# Editing a nanobody against an Aneurinibacillus Spo0E domain protein

The target is the aspartyl-phosphate phosphatase Spo0E domain protein from Aneurinibacillus.

Target sequence: MNREECNHMSLAVEIEQKRSIMVEVAKQKNFNLSHPDVLRASQELDRLIEKQMKQIRKRNEQTESR

Starting nanobody, numbered sequentially along the chain: QVQLVESGGGLAQAGGSLRLSCAASGRSFNIGIAAWFRQPPGKEREFVAAGVWSDGSTYYADSVKGRFTISRDNAKNTVYLQMNSLKPEDTAVYYCAALVTDYDEYYRTTGYWGQGTQVTVSS

Predicted structure:
Amino acid sequence: MNREECNHMSLAVEIEQKRSIMVEVAKQKNFNLSHPDVLRASQELDRLIEKQMKQIRKRNEQTESR
Amino acid sequence: QVQLVESGGGLAQAGGSLRLSCAASGRSFNIGIAAWFRQPPGKEREFVAAGVWSDGSTYYADSVKGRFTISRDNAKNTVYLQMNSLKPEDTAVYYCAALVTDYDEYYRTTGYWGQGTQVTVSS
């Protein structure tokens, strides 16, 4: 696994960890999915997803045409 | 956009049963958490049941334990609430809430609420 694939795997792991935190926050807020803390966790996850999408675009731009 | 649509409400007799469905309309998504809430006439919305897909755990309000069962059909992206041994006190508008991961929106995860379905239990 090259360095770029290792970085992608690490970000993917971080995303799933943050998704798990969002689930735990939802549990703590009695599944009120509109609670500010649940919304905040969703926004943190969104930032990581945006970062992942930028890495995917960067990798695709490095791929030669077939 | 994802939309949650409840169905299966209606009139039931005390001691009877109903099954509510909460279907997520749209393409390519996954429900990670689903919950049911209800609002009895003249009262605040209250928690009924929840399911967490990642670990399979379920949660129930004390007033419905042993009578209601939350379940999911992954193939249909549908959540169910099986309501048995219904009582007049179960009369309420039932709302579905779900934490949905949308594969077409970069795996974004957002909470959604349905519009509600009326359940009326007569003596």

All structures and binding changes here are computed predictions, not measurements.

## Mutant 1: S57Y+T109V+G111I

Upon S57Y+T109V+G111I, the complex is predicted to form less readily. In the starting binder, T109 in CDR3 hydrogen-bonds to target R19 and S42 and rests against M22, while binder S57 and G111 only graze the target. Valine lacks threonine's hydroxyl, a possible cost, but the mutant has no reliable pose to explain the result. The starting design remains the reference.

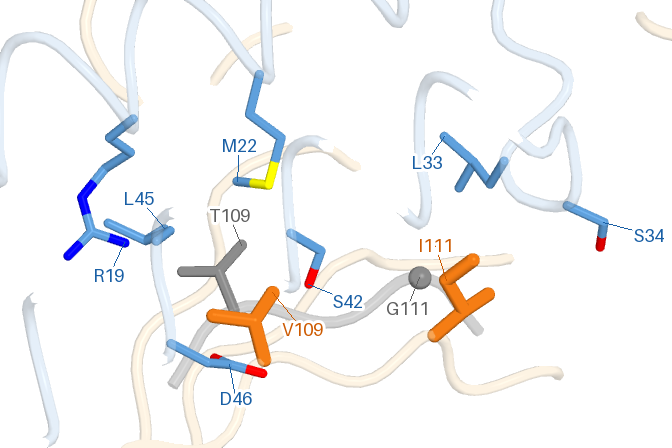
T109V and G111I near target R19, M22, L33 and S42, with old side chains gray, new ones orange and target residues blue. In every panel, a dashed line is a polar contact in that particular model; the text follows the consensus of the predictions, so the two can differ.

## Mutant 2: T101R+T109S

With T101R+T109S, the binder's predicted affinity rises. Binder T101 hardly reaches target R19, whereas R101 forms a salt bridge with target D46 and lies against I49. Binder S109 gives up threonine's contacts with target R19 and M22 and hydrogen-bonds to S42 and D46.

Both edits converge on the target's acidic D46, which plausibly outweighs placing a positive charge near target R19. Both carry forward into the new reference.

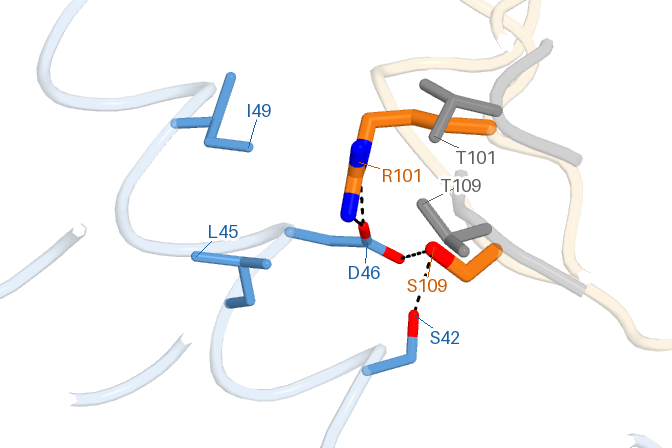
T109S and T101R beside target S42, L45, D46 and I49, with the old binder laid onto the new pose.

## Mutant 3: V52I+Y106R+Y107I

The V52I+Y106R+Y107I mutant is a keeper, predicted to bind better. In CDR2, I52 retains valine's contact with target V23 and also reaches F31. In CDR3, I107 covers target I49, E50 and M53 as tyrosine does, and adds D46. Binder position 106 only skims target E50 either way.

Nearby, binder R101 gains a hydrogen bond to target S42 and contact with L45, and binder Y103 meets target M53. Closer packing probably helps, though no single edit can claim it. All three enter the reference.

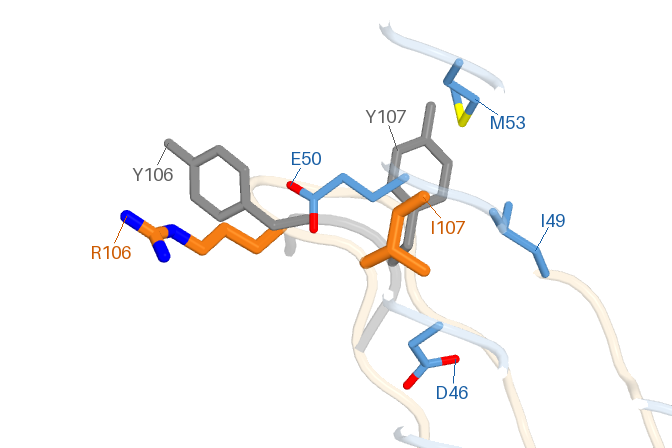
Y107I and Y106R with target D46, I49, E50 and M53.

## Mutant 4: I107P

Checked in silico, I107P looks like a binder upgrade. Proline covers the same helical patch as isoleucine, target D46, I49, E50 and M53, and binder R106 now settles against target E50. Proline's ring restricts the backbone, so it may hold CDR3 in a shape that suits this helix. P107 joins the reference.

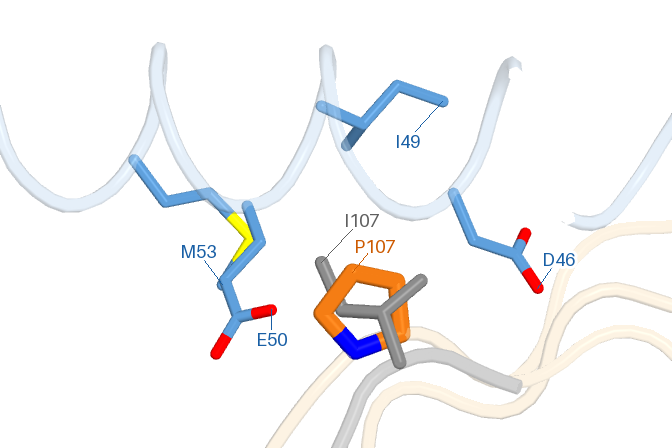
I107P against target D46, I49, E50 and M53.

## Mutant 5: T110N

The binder bearing T110N is predicted to perform like the reference. Threonine and asparagine both merely brush target L39, so this polar swap in CDR3 seems to have little to gain or lose. The reference keeps T110.

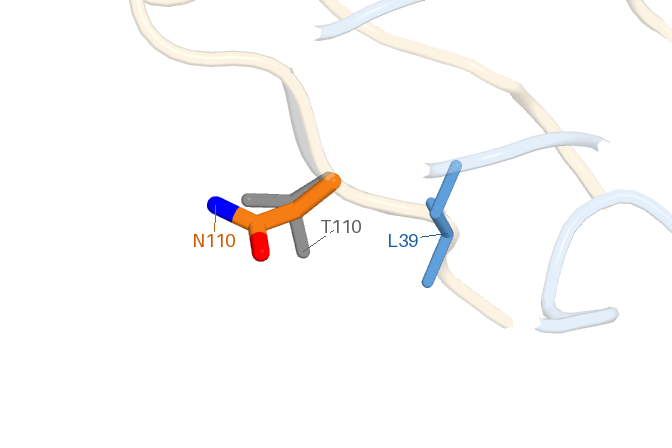
T110N beside target L39.

## Mutant 6: R101L+S109R

Upon R101L+S109R, the modelled complex forms far less readily. In the reference, binder R101 and S109 both make polar contacts with target S42 and D46. Leucine cannot supply a salt bridge, and arginine may be too bulky for serine's place. This is inference, since the mutant cannot be placed confidently on the target. Neither edit is kept.

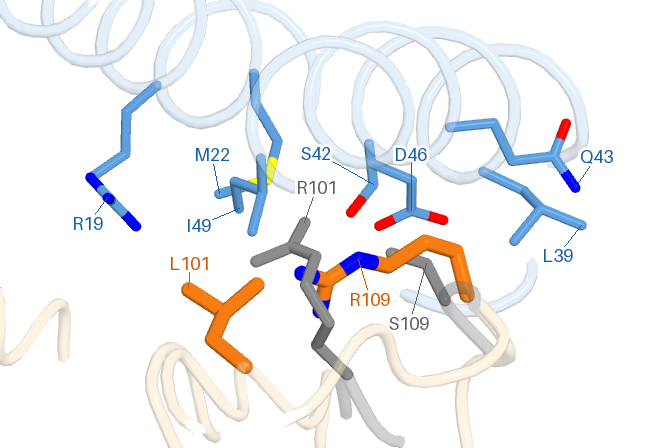
S109R and R101L near target R19, S42, D46 and I49, with the mutant laid onto the earlier design's pose.

## Mutant 7: R106Y+S109T

With R106Y+S109T, predicted affinity falls sharply. Binder Y106 lies against target E50 as arginine does. Binder T109 still hydrogen-bonds to target D46 but loses serine's bond to S42. Binder R101 also loses its hydrogen bonds to target S42, and binder L99 its packing there.

Threonine's extra methyl group may unsettle this close arrangement, although the effect of R106Y cannot be separated. The reference stands.

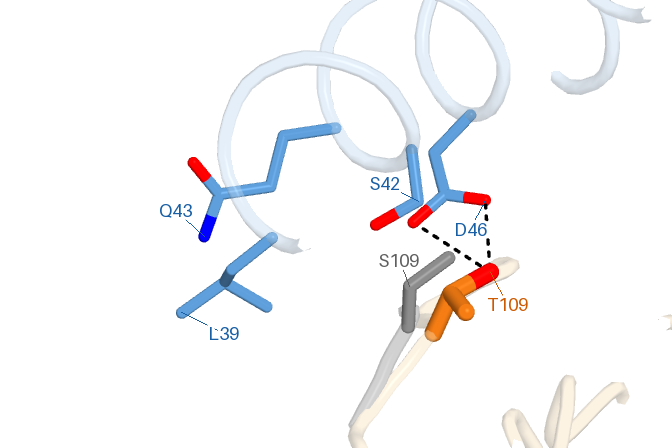
S109T among target L39, S42, Q43 and D46.

## Mutant 8: R101T+R106Y+P107Y

The R101T+R106Y+P107Y mutant is one to drop, with much weaker predicted binding. Binder T101 scarcely reaches target D46, losing arginine's salt bridge, hydrogen bonds and packing. Binder Y107 retains target E50 and M53 but leaves D46 and I49, and binder Y106 only grazes target E50. Restoring these starting residues appears to loosen the hold of CDR3 along the helix.

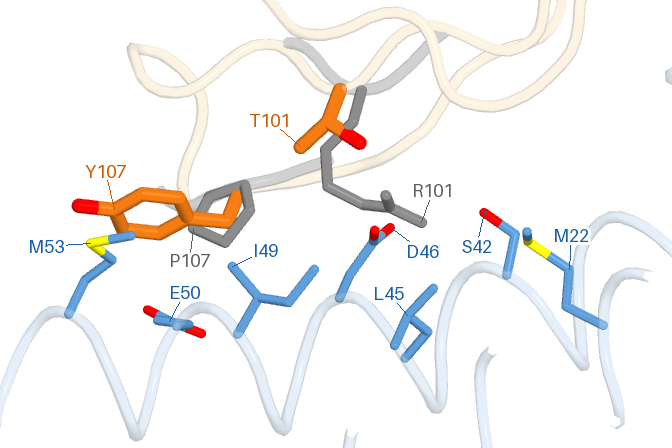
P107Y and R101T with target S42, D46, I49, E50 and M53.

## Mutant 9: L99G+G111M

Checked in silico, L99G+G111M looks like a major downgrade. Binder L99 normally nestles against target M22, L33 and S42, while binder G111 has only marginal contact with target L33. Removing the leucine side chain could leave a hydrophobic gap, and methionine could crowd its surroundings, but no dependable pose distinguishes these ideas. Both edits are discarded.

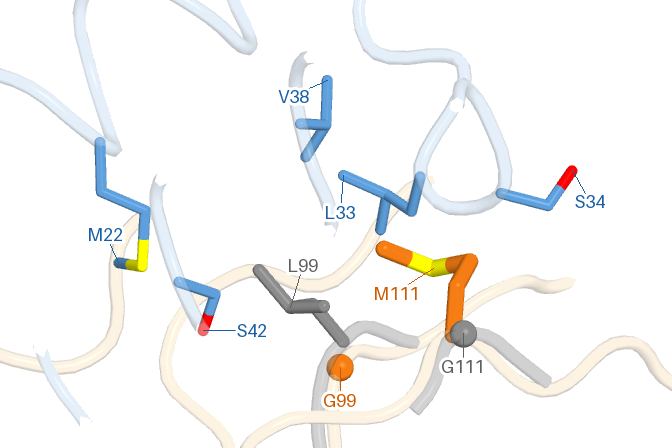
L99G and G111M near target M22, L33 and S42, with the mutant laid onto the earlier design's pose.

## Mutant 10: R106G

The binder bearing R106G performs about like the reference in the prediction. Arginine rests against target E50, whereas glycine makes no lasting target contact. The side chain therefore seems dispensable, consistent with its forming no salt bridge despite the opposite charges. The reference keeps R106.

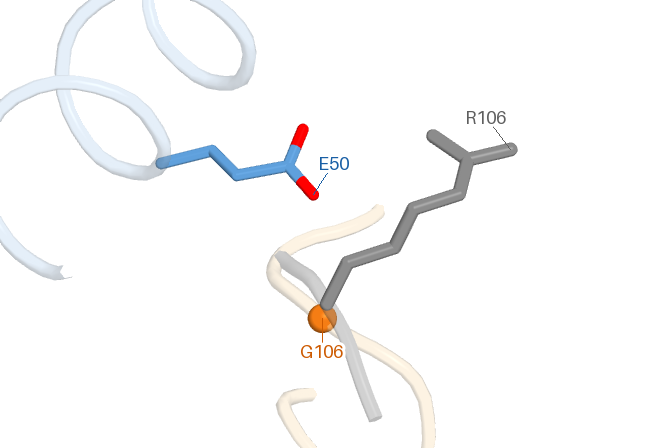
R106G beside target E50.

## Mutant 11: I52V+R101T+S109N

Upon I52V+R101T+S109N, the complex is expected to form much less readily. Binder V52 still touches target V23 and F31, and binder N109 retains hydrogen bonding to target D46, though it bonds to S42 only through the backbone. Binder T101 holds none of arginine's contacts, and binder I33, L99 and P107 each lose some packing. Losing R101 is the likeliest cause, but it is not isolated here. The reference is unchanged.

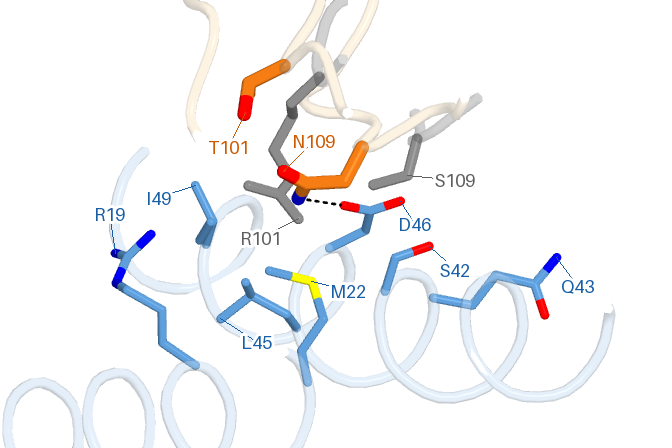
S109N and R101T with target R19, S42, L45, D46 and I49.

## Mutant 12: S54D+G111I

With S54D+G111I, computed affinity falls. Both original residues are barely in contact with the target. Now D54 in CDR2 forms a salt bridge with target R19, and binder I111 packs against target L33, which binder L99 no longer does.

These contacts do not readily explain the decline. Isoleucine may displace a more useful leucine contact, or the salt bridge may not repay the cost of shedding water. Neither edit carries forward.

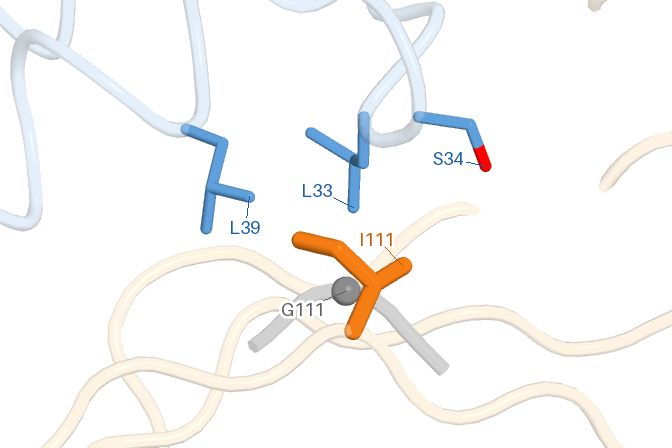
G111I near target L33, S34 and L39.

## Mutant 13: Y59L

The Y59L mutant is a drop, predicted to bind worse. In CDR2, Y59 spans target K27 and F31, while leucine reaches only F31. Other contacts shift too: binder A35 gains target F31, but binder I33 loses target M22 and binder F47 loses target N30. The broad aromatic ring probably bridges this helix-to-loop junction better than a shorter aliphatic side chain can.

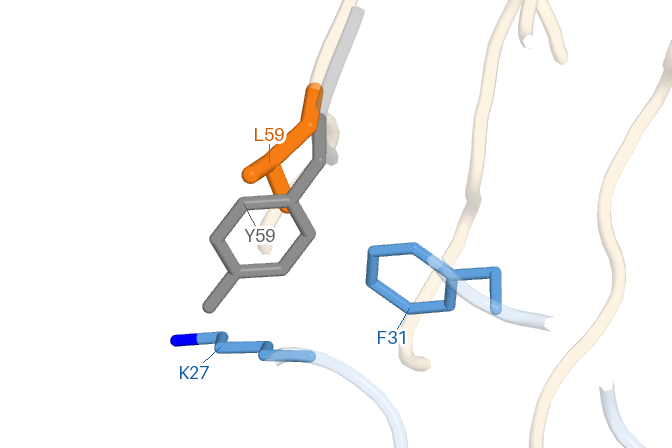
Y59L with target K27 and F31.

## Mutant 14: R101M+P107V

Checked in silico, R101M+P107V looks like a steep downgrade. Binder M101 has no persistent contact where arginine engages target S42, L45, D46 and I49. Binder V107 keeps most of proline's patch but misses target M53. A long side chain without charge seems insufficient at 101, though losing proline's rigidity may contribute as well. The reference stays.

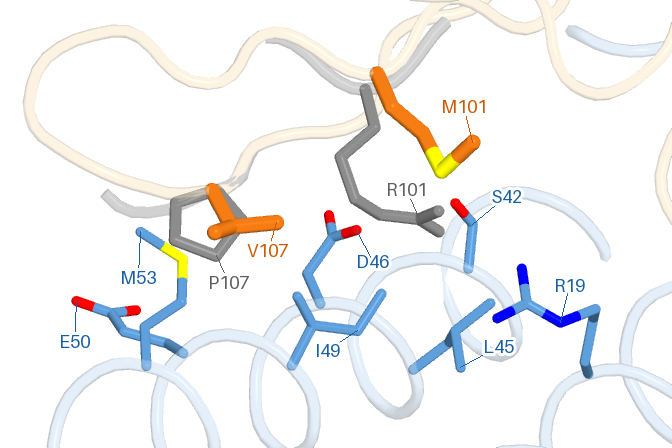
P107V and R101M along target S42, L45, D46, I49 and M53.

## Mutant 15: I33S+A35L

The binder bearing I33S+A35L is predicted to fall far short of the reference. In CDR1, I33 sits against the hydrophobic target residues M22, F31 and L33, while binder A35 lightly touches the latter two. Serine would remove nonpolar surface and leucine might overfill alanine's space, but without a trustworthy pose both explanations are tentative. The edits are set aside.

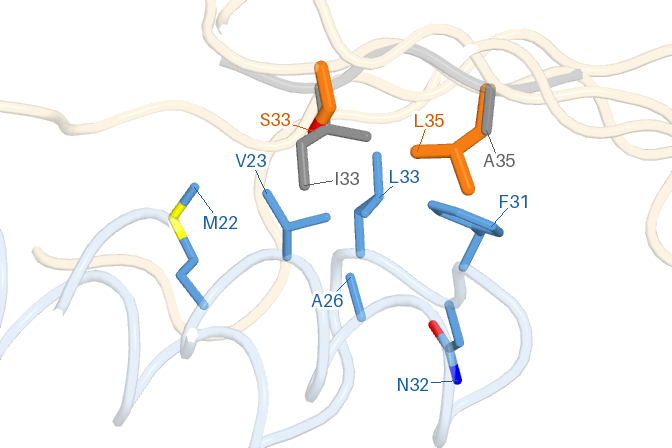
I33S and A35L near target M22, F31 and L33, with the mutant laid onto the earlier design's pose.

## Mutant 16: Y59V+P107L

Upon Y59V+P107L, the complex is predicted to form far less readily. Binder V59 keeps target F31 but loses K27, as leucine does at this position. Binder L107 keeps target D46 and I49 but loses E50 and M53, and binder R101 slips off target L45. Thinner packing in both regions probably adds up, and neither edit is kept.

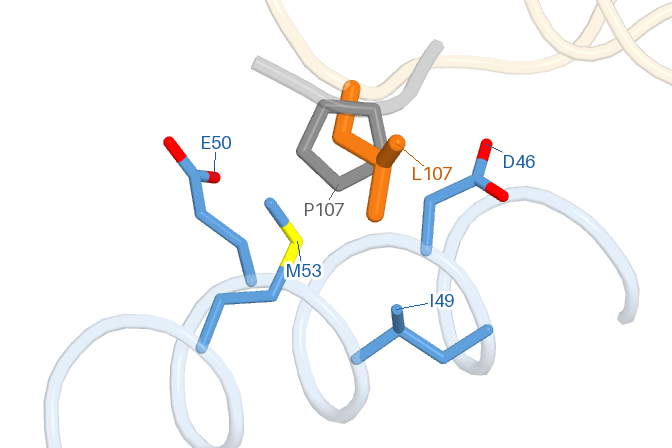
P107L against target D46, I49, E50 and M53.

## The resulting design

The best design is mutant 4, which carries V52I+T101R+Y106R+Y107P+T109S relative to the start. It is predicted to bind far better than the starting nanobody, with a confidently modelled interface.

Final sequence: QVQLVESGGGLAQAGGSLRLSCAASGRSFNIGIAAWFRQPPGKEREFVAAGIWSDGSTYYADSVKGRFTISRDNAKNTVYLQMNSLKPEDTAVYYCAALVRDYDERPRSTGYWGQGTQVTVSS

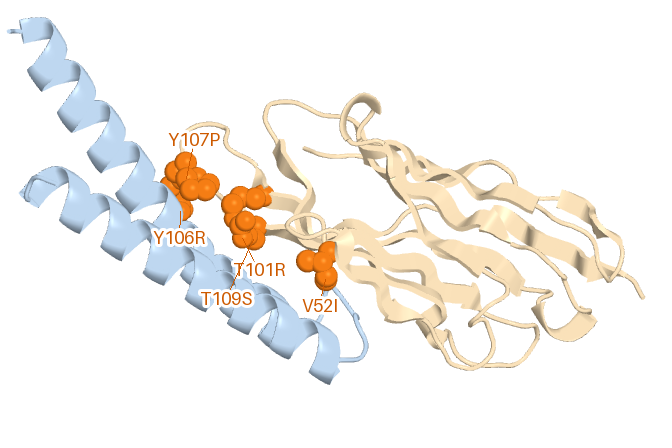
The whole final complex, with the target pale blue, the binder pale orange and side chains that differ from the start as orange spheres.

## What this target wants from a binder

Around target S42 and D46, the predictions favor a long, positively charged side chain paired with a small hydroxyl. Binder R101 supplies the salt bridge and packs along target L45 and I49, while binder S109 adds hydrogen bonds. Every mutant replacing either fares far worse, although each also carries another edit. Further along the helix, over target I49, E50 and M53, the predictions favor compact, rigid proline at binder 107.

Around target M22, F31 and L33, they favor hydrophobic cover from binder I33, I52 and L99, with aromatic Y59 reaching target K27. Binder F37, F47 and A50 also surround target F31, and binder W113 hydrogen-bonds to target S34, but these positions are untested.

Binder 106 tolerates glycine and 110 tolerates asparagine. The predictions argue against replacing Y59 with a smaller aliphatic residue. On the less direct evidence of combined edits, they also argue against removing the charge at binder 101, shrinking binder I33 or L99, and adding bulk at binder A35, S109 or G111.